Antibody variants against phosphoglycerate mutase

The target is phosphoglycerate mutase from Xanthomonadaceae: MQTTFIVVRHAEKLAGGAEDPPLDGDGQARAQALAQTLAEVPLQAVYSTPTRRTRETAAPVAAAMGLEVRDYDPGLAPSELATMLHIRHAGDTVLLVGHSNTVPGIVTALCACPVDPLTEEDYGDLYLVRLSADGEATMERGRF

The starting Fv, with heavy (HC) and light (LC) chains each numbered sequentially: VH: QVQLQESGPGLVKPSETLSLTCTVSGFSVSDAFLHWVRQAPGKGLEWLGVIFLSGKLYYNTPFTSRLTISVDTSKNQFSLKLSSVTAADTAVYYCARDRYGNLDHWGQGTLVTVSS VL: EIVLTQSPDFQSVTPKEKVTITCRASQSVLRFFHWYQQKPDQSPKLLIKHVSKLHSGIPSRFSGSGSGTDFTLTINSLEAEDAATYYCQQVFIGSWTFGQGTKLEIK

The predicted pose of the binder on its target:
Amino acid sequence: MQTTFIVVRHAEKLAGGAEDPPLDGDGQARAQALAQTLAEVPLQAVYSTPTRRTRETAAPVAAAMGLEVRDYDPGLAPSELATMLHIRHAGDTVLLVGHSNTVPGIVTALCACPVDPLTEEDYGDLYLVRLSADGEATMERGRF
Amino acid sequence: QVQLQESGPGLVKPSETLSLTCTVSGFSVSDAFLHWVRQAPGKGLEWLGVIFLSGKLYYNTPFTSRLTISVDTSKNQFSLKLSSVTAADTAVYYCARDRYGNLDHWGQGTLVTVSS
Amino acid sequence: EIVLTQSPDFQSVTPKEKVTITCRASQSVLRFFHWYQQKPDQSPKLLIKHVSKLHSGIPSRFSGSGSGTDFTLTINSLEAEDAATYYCQQVFIGSWTFGQGTKLEIK
């Protein structure tokens, strides 16, 4: 039995300082690319924070898979989110959409491995984390 | 304020069924995983089982044939039944809440003695 | 089944001492690991979650470290109220196990 997490930051957001900006045109194209990148991945669940940019990043792939985008509390510490979800989704493949300041921490909490920080300019990183029942973890970095 | 309270008979005869109820307040039984843990006098903690938000149940392997955990959402309670008890089942029984993968709130515990 | 083995089982300690308790897992549990404190005649309380994160209200003299199979609880300057039994717990992928406990008593 293997538990798989795919963790990404939201795609490019509309500039201008709005409190809850949507994706811009580049961001919309990147959200479609995420759906293409994951087209053959058997997702069982999709999670995002309740912001427009994270939900819009998740929406194309969730729609393609017939899944709803589930919210998670953005105030939840990355370690608590990782612990909760790895229990809830044992044996599943799950997509998590988060933010530049939380994604590295979520990946680290899942794999017990170091992950470099993301800046506000870093878009398109995809972290694939696999947990085996034997206590082994792997993390692969990709792009979308 | 989150609270959990165990209740039930403190004395149970051998071969009978131990039955306990945990009444919770400050949260709904449908919003958390709910665990039973016991502690024999002078001994360590022993995990018994959990009920998930979905209603899915997991029991500690030695107890799978004797243990039943159930929930009553209308009463905001969940329950433990342990059949065919022996003196080895004498313990303090705790209910505990699990929202994020840890037992962040515990009941006060109730001692159950199995004696003829 | 994942077995957690604590060391020592019992320790007599003096206030202001640095105290170290260890917990070893029979297989890696990554960082899905917690510590609980149980004072005499009380329910257990969550002490440290996720290896090293102090639960709300826990004094900073407590710290945790480790990953995989080997975990440590440290009390940097023991206080009298820290006399208690300490339990480690793993929660890796729907498995729940406690260590056997470590009892600290004041000399």

None of these antibodies was made or assayed; all structures and binding effects are predictions.

LC Lys53, in CDR-L2, only grazes the target's Ala77 and Ser79. Is LC K53Y predicted to bind better than the starting design, worse, or the same? Far worse, so the start remains the running best. The variant has no reliable pose, and lysine's faint contacts do not explain so large a loss.

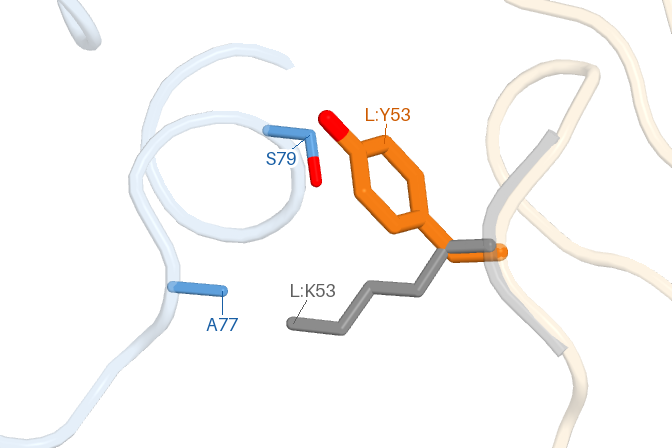
LC K53Y beside target Ala77 and Ser79, with the old side chain gray, the new one orange and target residues blue. Each close-up shows one of several predicted models, with close polar atoms joined by dashes; the text follows the consensus of the predictions, so the two can differ.

LC Leu30, in CDR-L1, rests against target Ala112 and Ala137. What does LC L30F do to predicted affinity? It reduces it sharply, and the complex cannot be modelled with confidence. A rigid ring may be too bulky for the space leucine fills.

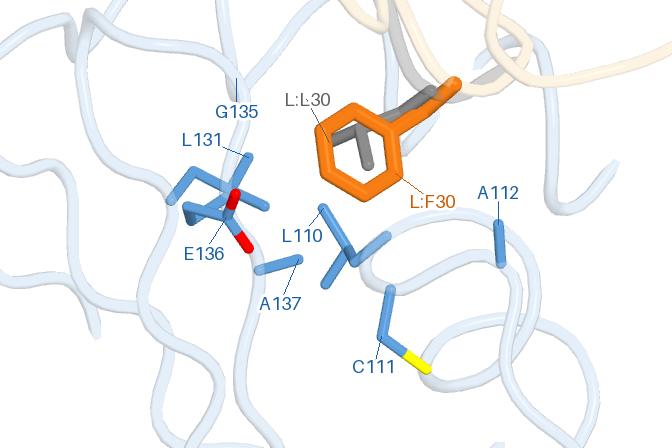
LC L30F near target Ala112, Leu131 and Ala137.

LC Ser28, also in CDR-L1, touches target Gly135 and hydrogen-bonds to its backbone. Would dropping LC S28D mean missing a better binder? No, predicted binding declines steeply, with no dependable pose. Aspartate probably cannot reproduce the hydroxyl's hydrogen bond, and its charge may sit poorly near backbone carbonyls.

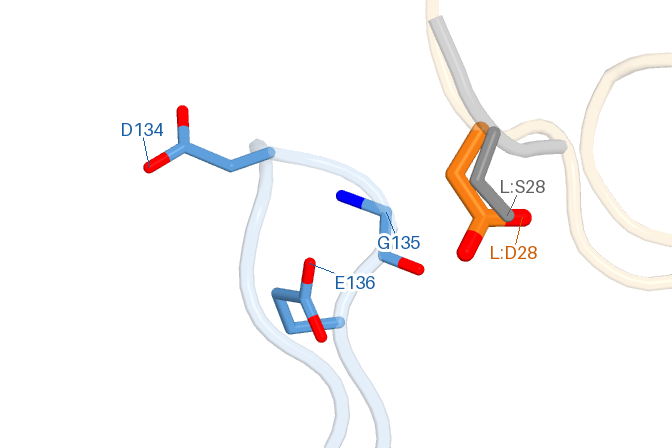
LC S28D laid onto the earlier design's pose, beside target Asp134, Gly135 and Glu136.

LC Ile93, in CDR-L3, contacts target His86 and Ala90, and its backbone hydrogen-bonds to His86. How does LC I93L compare with the running best? It is predicted to bind far better and becomes the running best. Leucine keeps those interactions and adds target Met1 and Thr3. Elsewhere, LC Phe32 gains target Leu110, while HC Phe52 loses target Ile87. Moving the branch away from the backbone seems to let the side chain fill this site more fully.

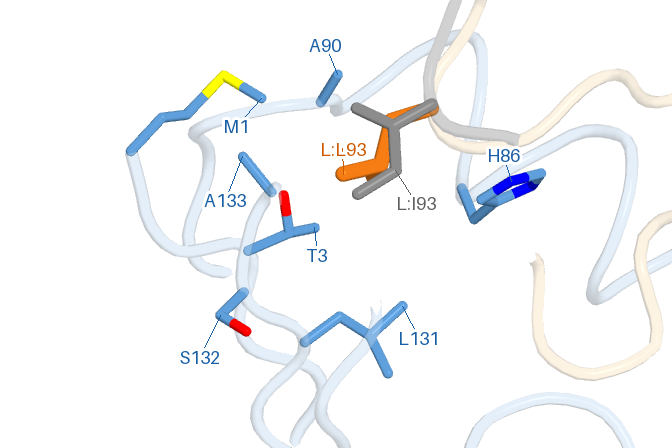
LC I93L among target Met1, Thr3, His86 and Ala90.

LC Phe32, in CDR-L1, lies against the target's helical residues Ala82, Thr83, His86 and Leu110. How does LC F32R affect computed affinity? It lowers it greatly. No convincing pose emerges, probably because a flexible, charged side chain is a poor substitute for a ring covering this patch.

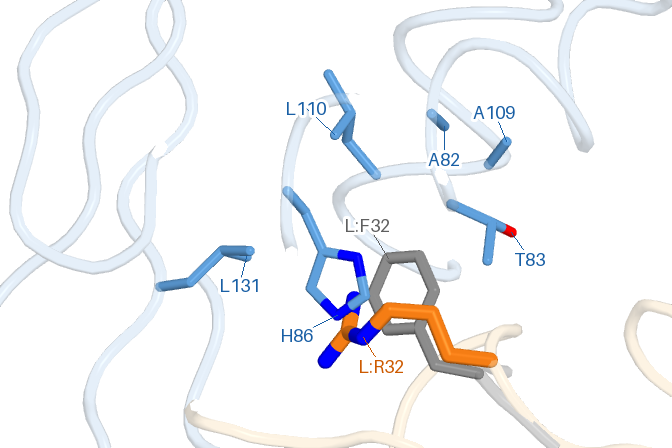
LC F32R laid onto the earlier design's pose, with target Ala82, Thr83, His86 and Leu110.

LC Leu93 now touches target Met1, Thr3, His86 and Ala90. Would skipping LC L93V mean overlooking a better binder? No, modelled binding is much weaker. Valine keeps the backbone hydrogen bond but loses Thr3 and Ala90, and LC Phe32 trades target Ala82 and Leu110 for Leu131. Valine appears too short, and new contacts from HC Phe33 and Phe52 to target Ile87 do not compensate.

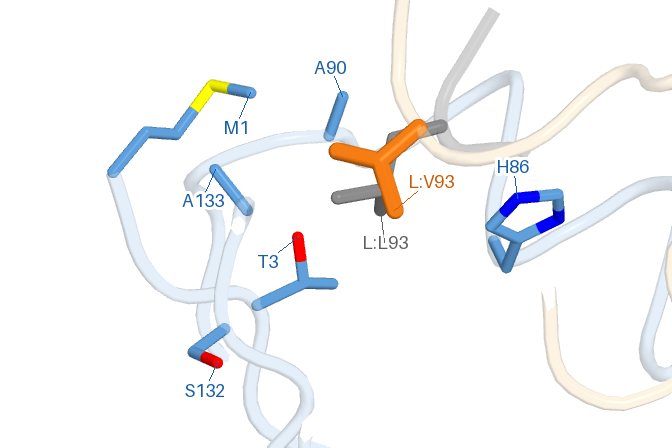
LC L93V among target Met1, Thr3, His86 and Ala90.

LC Ser95, in CDR-L3, has no lasting contact with the target. Is LC S95R better, worse, or the same for predicted binding? Better, and it joins LC I93L in the running best. Arginine hydrogen-bonds to the backbone of target Ala133, and LC Phe92 picks up target His86. The long side chain likely bridges a gap that serine cannot.

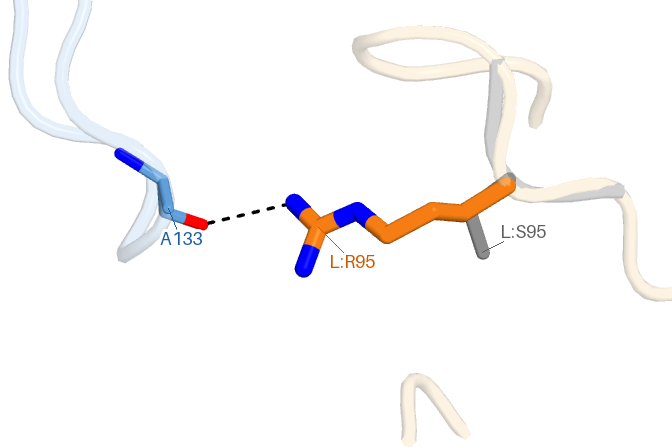
LC S95R beside target Ala133.

With LC Arg95 bonded to the backbone of target Ala133, what does LC R95H do to expected affinity? It reduces it, so arginine stays. Histidine makes no persistent contact; it can donate a hydrogen bond but presumably lacks the reach.

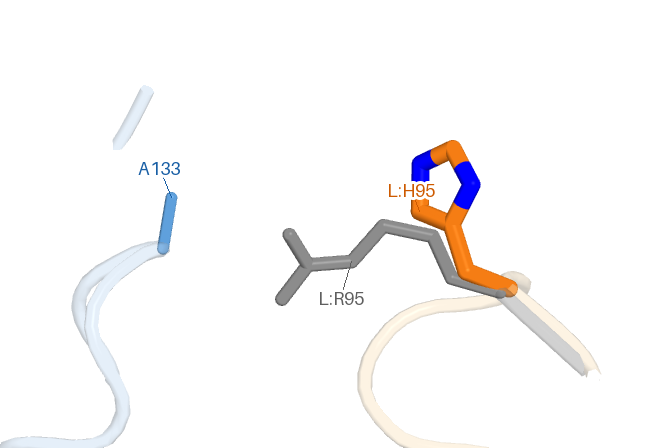
LC R95H beside target Ala133.

LC F32N replaces the ring on target Ala82, Thr83, His86 and Leu110 with a neutral amide. Would leaving it out forfeit a better binder? No, computed binding falls a long way, and no pose is trustworthy. This suggests that arginine's charge was not the only problem here, and that the lost nonpolar surface matters.

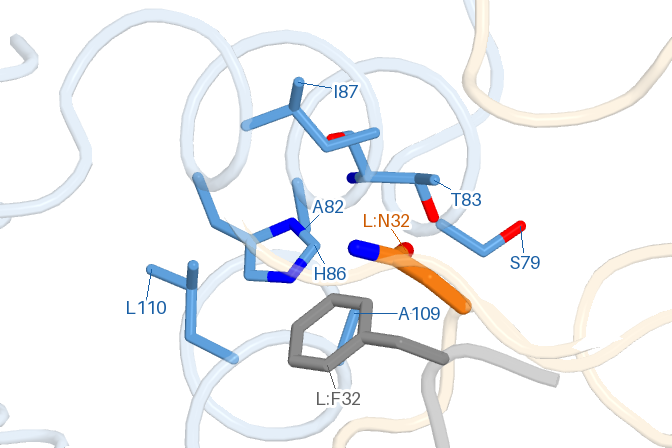
LC F32N laid onto the earlier design's pose, with target Ala82, Thr83, His86 and Leu110.

In the running best, LC Leu93 sits against target Thr3, His86 and Ala90. Is LC L93F predicted to bind better, worse, or the same? Far worse. The ring reaches target Met1, Leu131, Ser132 and Ala133, and LC His50 gains a hydrogen bond to target Thr83. However, the ring leaves Ala90, and LC Phe32 loses target Leu110. Valine causes both of those losses too, so fit may matter more than the number of neighbours.

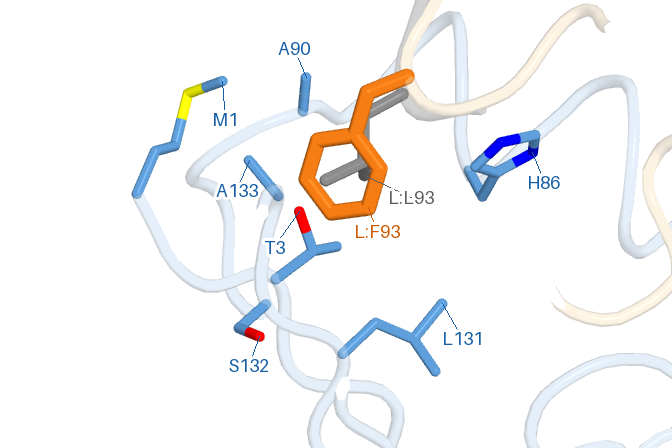
LC L93F among target Thr3, His86, Ala90 and Leu131.

HC Phe33, in CDR-H1, now just brushes target Ile87. What does HC F33D do to modelled affinity? It raises it, and the mutation is carried into the running best. Aspartate forms a salt bridge with target Arg88, which HC Leu53 now touches as well. Pairing with that positive charge is apparently worth more than a loosely engaged ring.

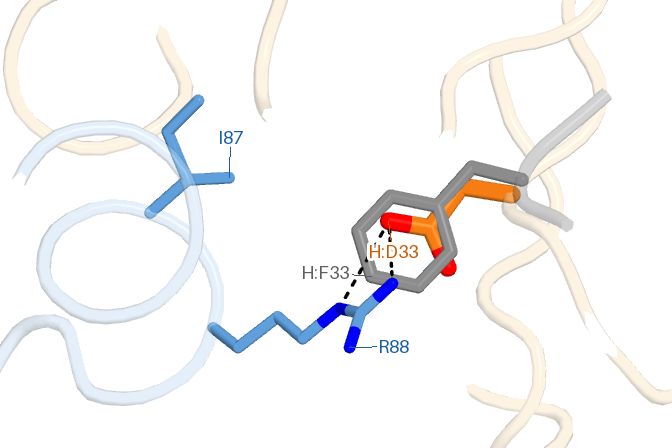
HC F33D beside target Ile87 and Arg88.

HC Tyr100, in CDR-H3, spans target Leu76, Glu80 and Met84. Would dropping HC Y100Q mean missing a better binder? No, predicted binding declines. Glutamine keeps Leu76 and Glu80 but loses Met84, and LC His50 loses target Ala109. An aromatic face probably suits methionine better than a polar amide does.

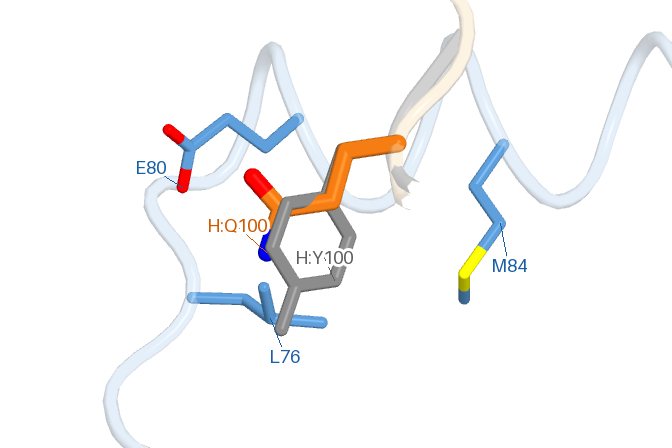
HC Y100Q with target Leu76, Glu80 and Met84.

LC F32A puts a methyl group where phenylalanine meets target Ala82, Thr83, His86 and Leu110. How does its computed binding compare with the running best? It is far worse, with no credible pose. Alanine adds neither charge nor polarity, so the simplest reading of all three replacements is that this patch needs the ring's broad packing surface.

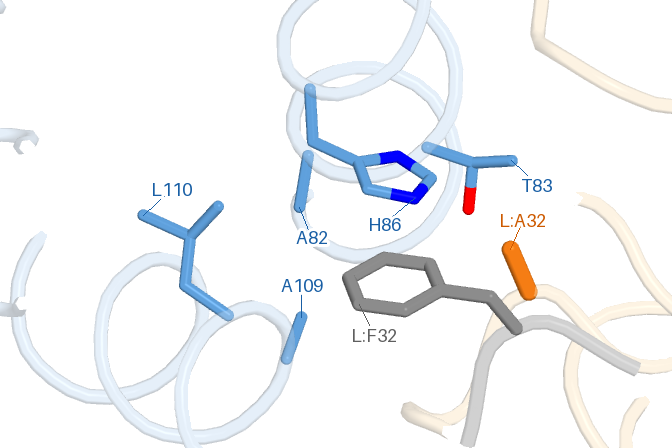
LC F32A laid onto the earlier design's pose, with target Ala82, Thr83, His86 and Leu110.

HC Phe52, in CDR-H2, leans on target Ile87 in the running best. What does HC F52Y do to predicted affinity? It leaves it about the same, and phenylalanine stays. Tyrosine makes the same contact, and its hydroxyl seems to add nothing.

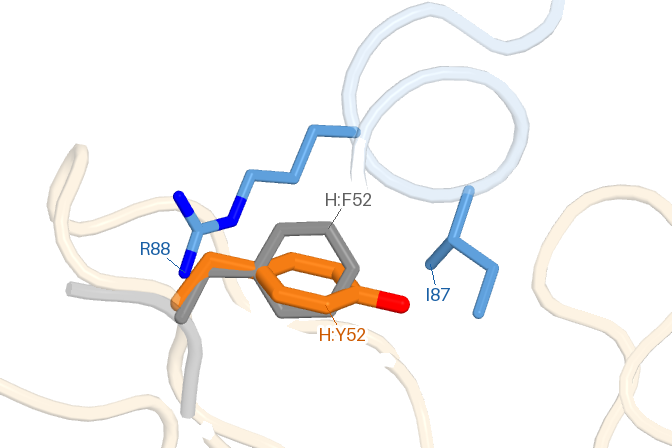
HC F52Y beside target Ile87 and Arg88.

LC Trp96, in CDR-L3, also meets target Ile87. Would passing over LC W96Y cost a better binder? No, it is expected to bind about the same, so tryptophan stays. The smaller ring still touches Ile87 and appears sufficient, although LC Ser28 loses its hydrogen bond to target Gly135 and LC His50 loses target Ala109.

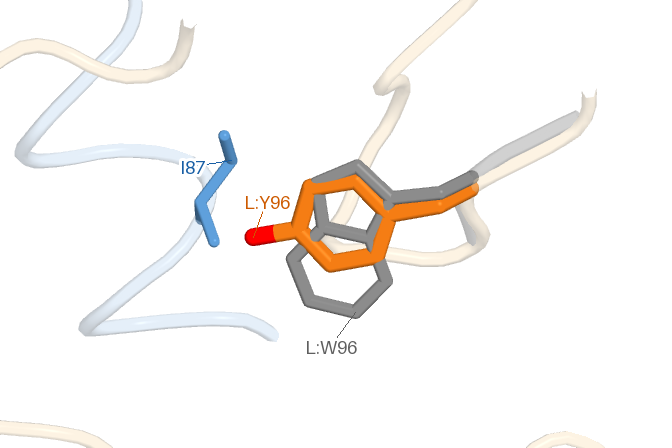
LC W96Y beside target Ile87.

LC Phe92, in CDR-L3, contacts target His86, Ala133 and Gly135. Is LC F92V predicted to bind better, worse, or the same? Far worse, and the antibody cannot be placed reliably. Valine is probably too small to link the helix bearing His86 with the stretch around Ala133.

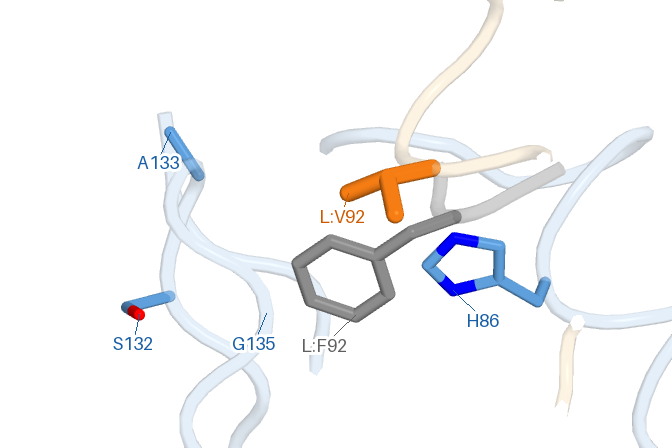
LC F92V among target His86, Ser132, Ala133 and Gly135.

HC F52L exchanges a ring on target Ile87 for an aliphatic side chain. What happens to computed affinity? It hardly changes, and the running best stands. Leucine gives up Ile87 and only skims target Arg88, which suggests that this position contributes little.

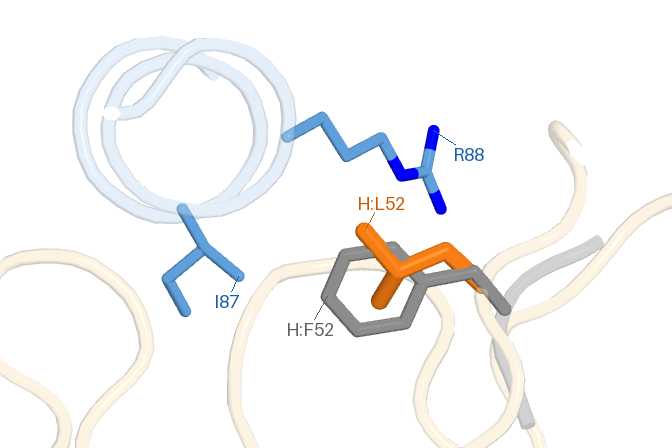
HC F52L beside target Ile87 and Arg88.

The best design overall carries HC F33D, LC I93L and LC S95R. Its interface is modelled with confidence, and it is predicted to bind far better than the start: VH: QVQLQESGPGLVKPSETLSLTCTVSGFSVSDADLHWVRQAPGKGLEWLGVIFLSGKLYYNTPFTSRLTISVDTSKNQFSLKLSSVTAADTAVYYCARDRYGNLDHWGQGTLVTVSS VL: EIVLTQSPDFQSVTPKEKVTITCRASQSVLRFFHWYQQKPDQSPKLLIKHVSKLHSGIPSRFSGSGSGTDFTLTINSLEAEDAATYYCQQVFLGRWTFGQGTKLEIK

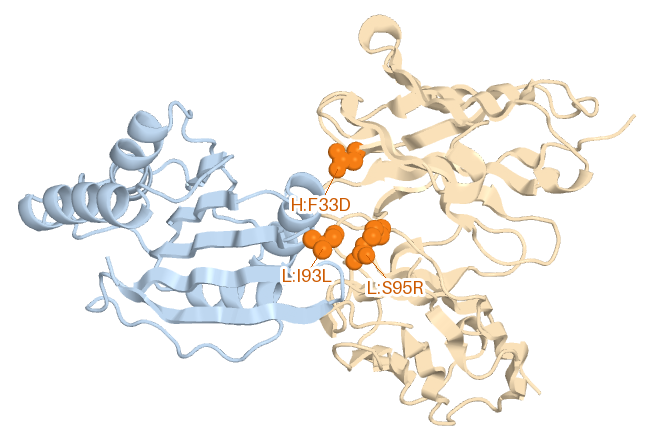
The final complex, with the target pale blue, the binder pale orange and the side chains that differ from the start as orange spheres.

Against this target, the predictions favor closely fitted hydrophobic side chains around its His86: phenylalanine at LC 32 and LC 92, and leucine at LC 93 in preference to isoleucine, valine or phenylalanine. Along target Ala133 to Ala137, they favor a small hydroxyl at LC 28, leucine at LC 30 and a long hydrogen-bond donor, arginine, at LC 95. On the heavy chain, they favor aspartate at HC 33 opposite target Arg88, and tyrosine at HC 100 against target Met84.

The positions beside target Ile87 look more tolerant, with tyrosine or leucine accepted at HC 52 and tyrosine at LC 96. The predictions argue against removing the rings at LC 32, LC 92 or HC 100, adding rings at LC 30 or LC 93, or putting an acid at LC 28. They also prefer lysine to tyrosine at LC 53, for reasons the contacts do not reveal.